Biochemist: The target is a bacterial helix-turn-helix domain protein: MKAARLETSPRLQRVLDYLSDGREHSTLDIVVGASVCAVNSCIAELRANGYHITCRREGDVWLYRLVARAEAA

The starting binder is a nanobody, numbered sequentially along its chain: QVQLVQSGGGLVQAGGSLRLSCAASVRVSSIIFNGWYRQAPGKQRELVADILKRGGIFYADSGKGRFTISRDNAKNTVYLQMNRLKPEDTAVYYCHAFRLGSGPEDAWGQGTQVTVSS

Structural biologist: All structures and effects on binding here are a model's predictions, with nothing measured in an assay.

Biochemist: The first step pairs I32M in the binder's CDR1 with F98L in CDR3. Better, worse or a tie?

Structural biologist: Predicted better, so this becomes the parent sequence. I32 touches L16 on the target's helix, and the longer, flexible methionine also reaches D17. L98 largely gives up phenylalanine's contact with target Y51 and R69, and binder G56 loses a backbone hydrogen bond to D21. Neither mutation can be credited alone.

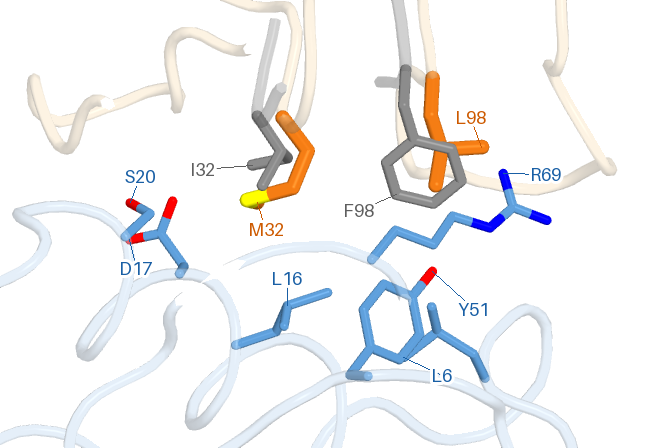
I32M and F98L near target L16, D17, Y51 and R69, with old side chains gray, new ones orange and target residues blue. Here and below, any dashes link polar atoms that lie close in one sampled model; the discussion ignores those that don't recur across predictions.

Biochemist: Would L100I, in CDR3, make a stronger or weaker candidate?

Structural biologist: Neither; it is predicted to be about equivalent, and the parent stays. Both isomers lie against target L6, Q13 and L16, although binder F33 loses touch with L16.

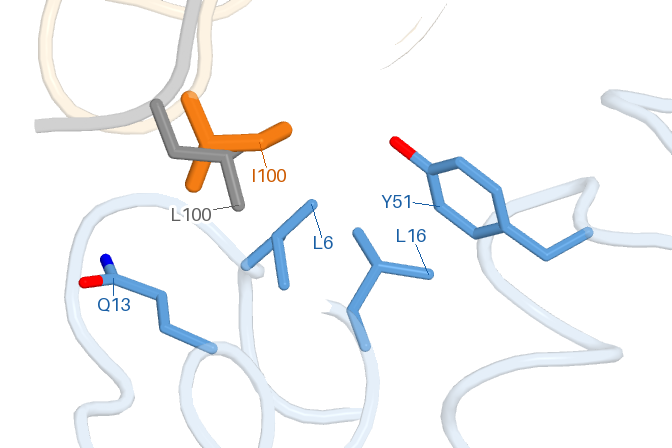
L100I beside target L6, Q13 and L16.

Biochemist: Does L52P, in CDR2, help, hurt or make no difference?

Structural biologist: It hurts badly in the prediction. L52 rests on target S20 and on L66 in a strand; with proline, the model cannot place the binder reliably. Proline's shorter reach and constrained backbone may both be responsible.

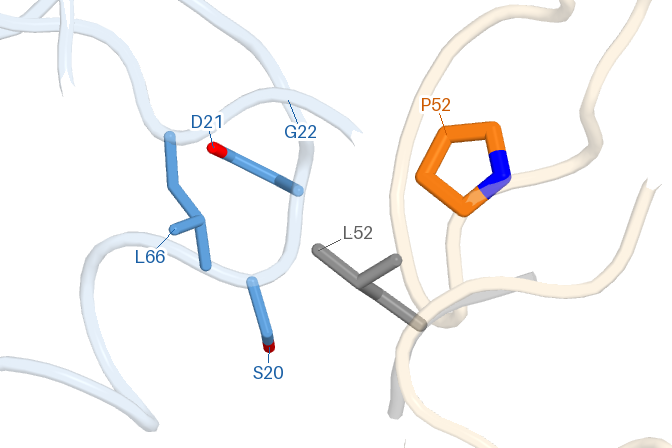
L52P near target S20 and L66.

Biochemist: Consider M32N. Does it raise, lower or preserve binding?

Structural biologist: It lowers predicted binding. Methionine covers target L16 and D17, whereas asparagine only grazes D17. Binder L100 also leaves L16, though Y37 gains contact with target A72. A short polar amide is probably a poor partner for the leucine.

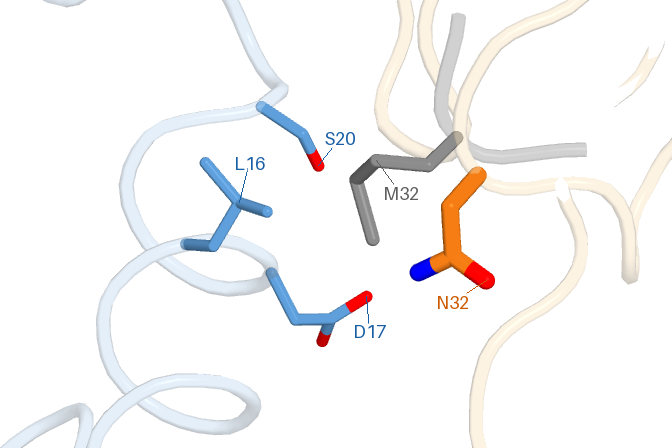
M32N beside target L16 and D17.

Biochemist: What do you expect from M32N together with F58I in CDR2?

Structural biologist: Binding is likely impaired relative to the parent sequence. N32 again loses L16, while I58 keeps phenylalanine's contacts with V67 and A68 on the target's strand. M32N alone could account for the decline.

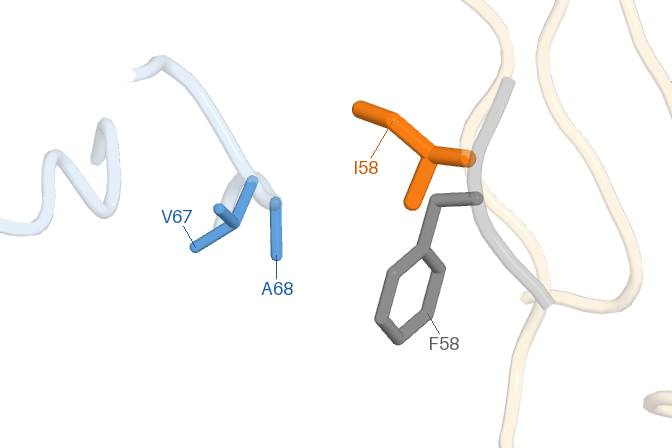
F58I beside target V67 and A68.

Biochemist: How would you label R54K, in CDR2?

Structural biologist: A predicted tie. Lysine gives up arginine's hydrogen bonds to the target backbone at D17 and Y18, but forms a salt bridge with D17 and keeps the main-chain bonds to S20. Either positive side chain seems to suit the acidic D17 and D21.

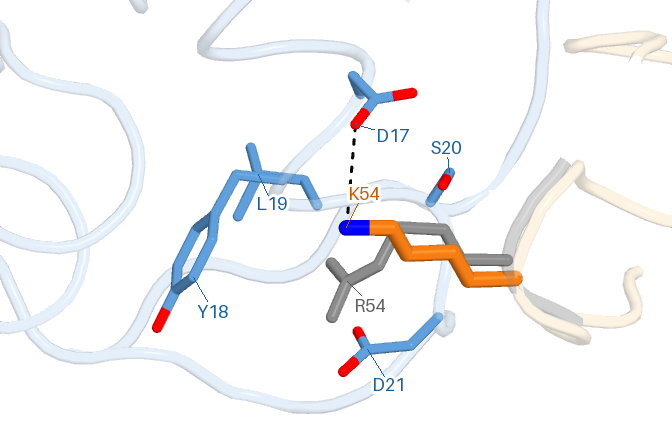
R54K near target D17, Y18, S20 and D21.

Biochemist: Is L52H a stronger or weaker candidate?

Structural biologist: Far weaker, the model suggests. Leucine's fit against target S20 and L66 gives way to no dependable binding arrangement. Histidine's polar ring may be ill suited to covering L66.

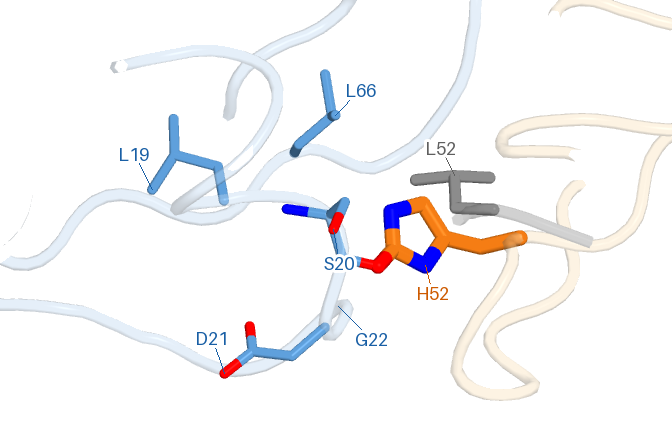
L52H near target S20 and L66.

Biochemist: How do you rate L100V?

Structural biologist: Roughly neutral for predicted binding. The smaller valine no longer reaches target Q13 but keeps L6 and L16, while binder F33 slips off L16. Aliphatic contact with those leucines appears sufficient.

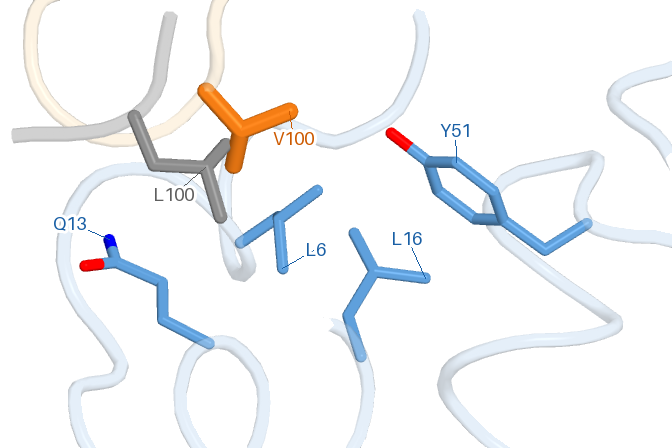
L100V near target L6, Q13 and L16.

Biochemist: What does M32H do to binding?

Structural biologist: It is predicted to lower it. Like asparagine, histidine loses methionine's contact with target L16 and only brushes D17, again suggesting a preference for a nonpolar side chain.

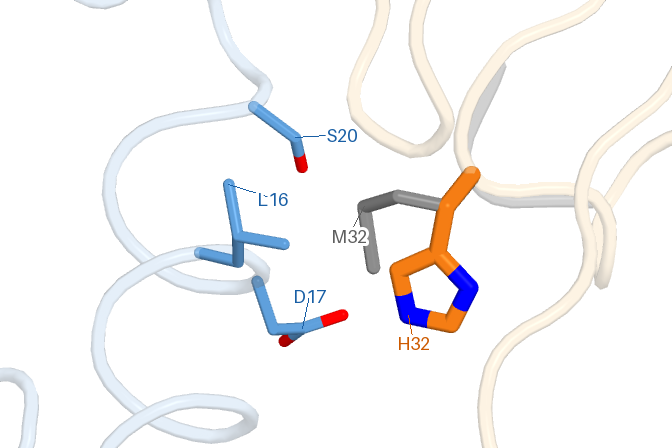
M32H beside target L16 and D17.

Biochemist: What is the outlook for M32Y with F33S, both in CDR1?

Structural biologist: Likely severely impaired. In the parent, M32 meets target L16 and D17, and F33 sits among L16, Y51, L66, A68 and R69. The variant has no trustworthy modelled complex. Serine could leave a hydrophobic gap, or tyrosine could crowd the helix; this step cannot separate the two.

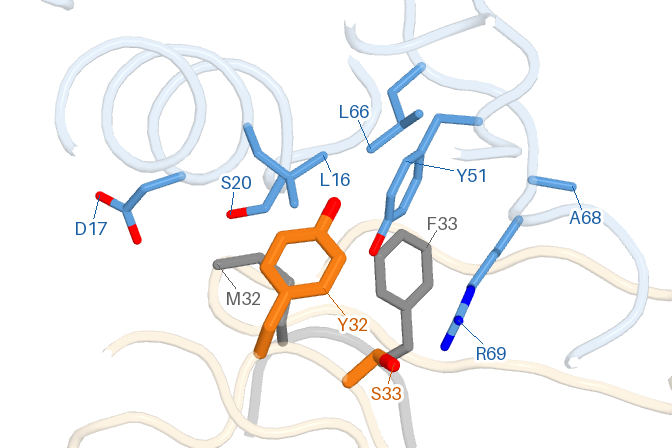
M32Y and F33S near target L16, D17, Y51, L66 and R69.

Biochemist: Take M32L with F58Y. Better, worse or level?

Structural biologist: About level in the prediction, so the parent stays. L32 drops target D17 but holds L16, while binder F33 loses L16. Y58 lies on V67 and A68 as phenylalanine does. Both mutations preserve hydrophobic surface, which may explain the tolerance.

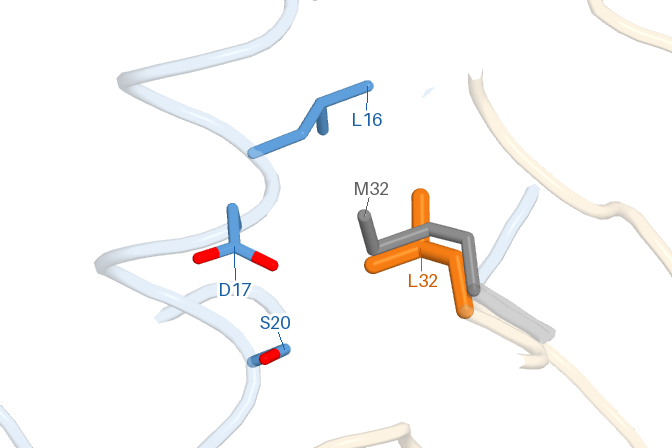
M32L beside target L16 and D17.

Biochemist: Would K53S, in CDR2, strengthen or weaken the candidate?

Structural biologist: Weaken it, by the model's account. Lysine lies against target D17 and forms a salt bridge with it. Serine instead hydrogen-bonds to S20, and binder L100 loses L16. The new bond apparently cannot replace the charge pair.

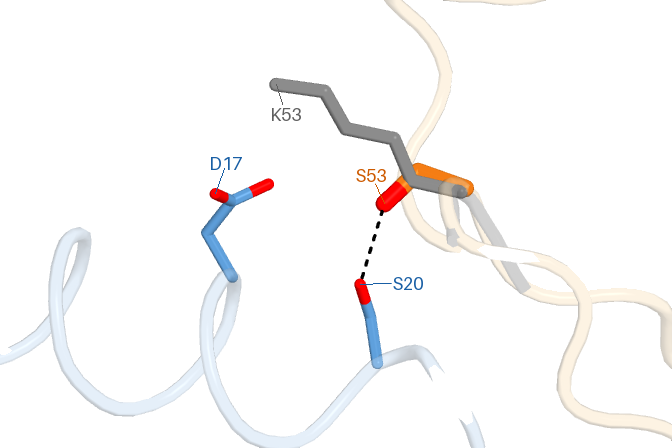
K53S near target D17 and S20.

Biochemist: Is P104H, in CDR3, helpful, harmful or neutral?

Structural biologist: Predicted to be about neutral. Both residues touch E7 in a target loop, so proline's rigidity seems dispensable here.

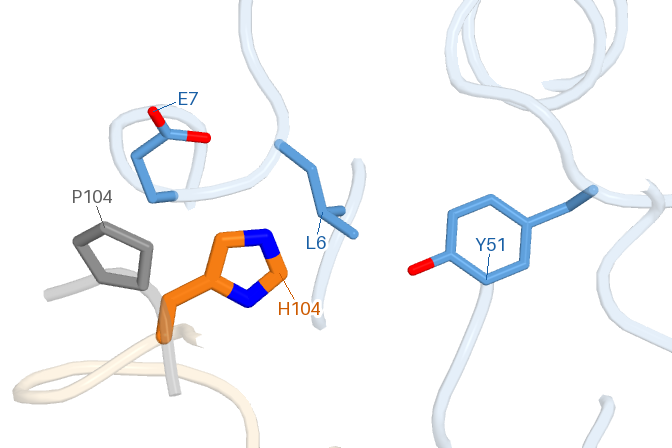
P104H near target L6 and E7.

Biochemist: Consider G56R, in CDR2. Which way does binding go?

Structural biologist: Sharply down, in the prediction. Glycine makes a backbone hydrogen bond with target S20, and with arginine the model finds no convincing placement. Such a close approach may leave no room for a large side chain, or may need glycine's backbone freedom.

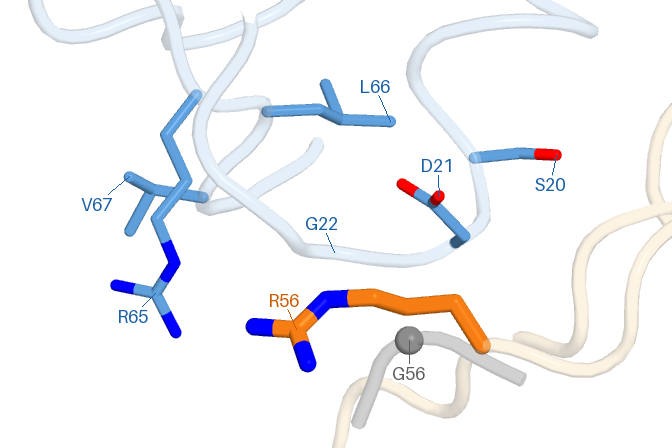
G56R near target S20, D21 and R65.

Biochemist: What do you expect from I57L, next door?

Structural biologist: Binding is likely improved, and this becomes the parent sequence. Isoleucine only skims target R65, and leucine has no consistent target contact. Elsewhere, binder Y37 and H96 come against target A72, with Y37 hydrogen-bonding to its backbone, while F58 loses V67. The effect may be indirect, since position 57's own contacts don't explain it.

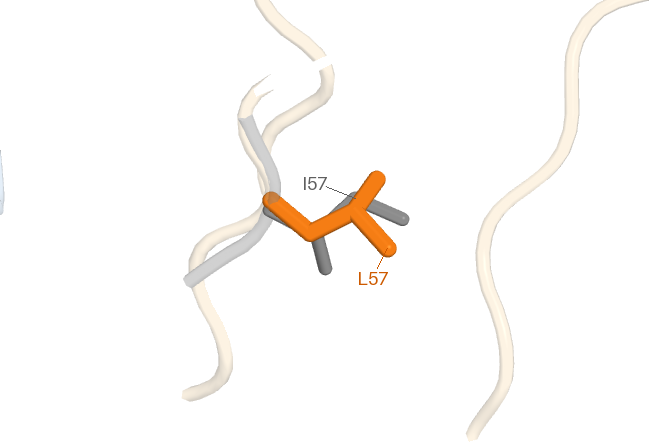
I57L, with no target residue close enough to be drawn.

Biochemist: How would you label D50T in CDR2 with G101D in CDR3?

Structural biologist: Predicted far worse. T50 trades a salt bridge with target R69 for a hydrogen bond to V67's backbone, and D101 loses glycine's backbone bond to Q13. Binder Y37 shifts its hydrogen bond from A72 to R69, F33 leaves L16, and K53 loosens against D17. New contacts from L57 to R65 and F58 to V67 evidently don't compensate. Either mutation could be responsible.

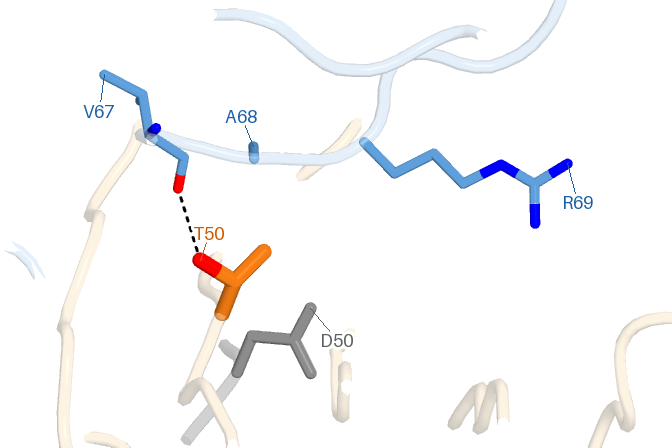
D50T near target V67, A68 and R69.

Biochemist: Does R54D give a stronger or weaker candidate?

Structural biologist: A much weaker one, as modelled. Arginine lies along target D17, Y18, S20 and D21, whereas aspartate yields no reliable complex. Since lysine is tolerated, repulsion from D17 and D21 is a plausible cause.

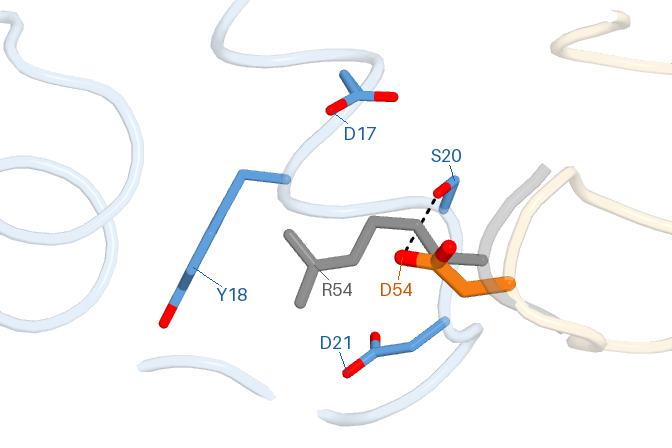
R54D near target D17, Y18, S20 and D21.

Biochemist: And how do you rate L52F?

Structural biologist: It helps greatly in the prediction and is carried forward. Phenylalanine keeps leucine's contacts with target S20 and L66 and adds V67. Given the results for proline and histidine, this site seems to reward a large nonpolar surface rather than just any ring.

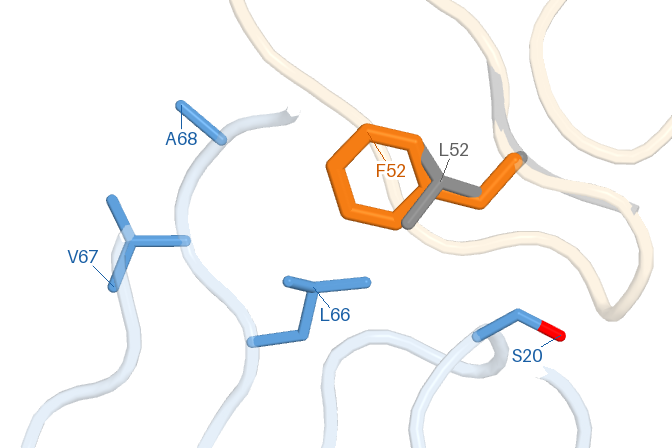
L52F beside target S20, L66 and V67.

Biochemist: Which design is best overall?

Structural biologist: The one carrying I32M, L52F, I57L and F98L, predicted to bind far better than the start, with a confidently modelled interface: QVQLVQSGGGLVQAGGSLRLSCAASVRVSSIMFNGWYRQAPGKQRELVADIFKRGGLFYADSGKGRFTISRDNAKNTVYLQMNRLKPEDTAVYYCHALRLGSGPEDAWGQGTQVTVSS

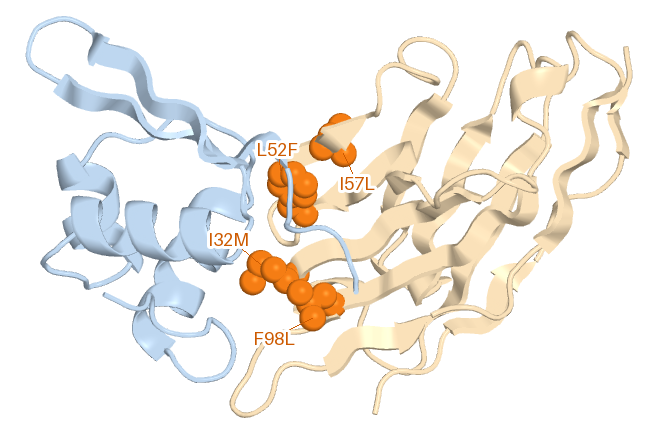
The whole final complex, with the target pale blue, the binder pale orange and side chains that differ from the start as orange spheres.

Biochemist: So what does this target want from a binder?

Structural biologist: The predictions favor hydrophobic cover across its helix and strand: binder M32 on L16, F33 among L16, Y51 and L66, and especially F52 on S20, L66 and V67. Binder position 100 accepts leucine, isoleucine or valine, and 58 and 104 appear forgiving. Leucine is favored at 57, for unclear reasons.

They also favor complementary charges, with binder K53 and arginine or lysine at 54 facing target D17 and D21, and G56 meeting the backbone of S20. Binder D50, which pairs with target R69, and G101 are worth keeping, though they are only changed together, and the same caveat applies to F33.

They argue against asparagine or histidine at binder position 32, proline or histidine at 52, serine at 53, negative charge at 54 and a bulky residue such as arginine at 56.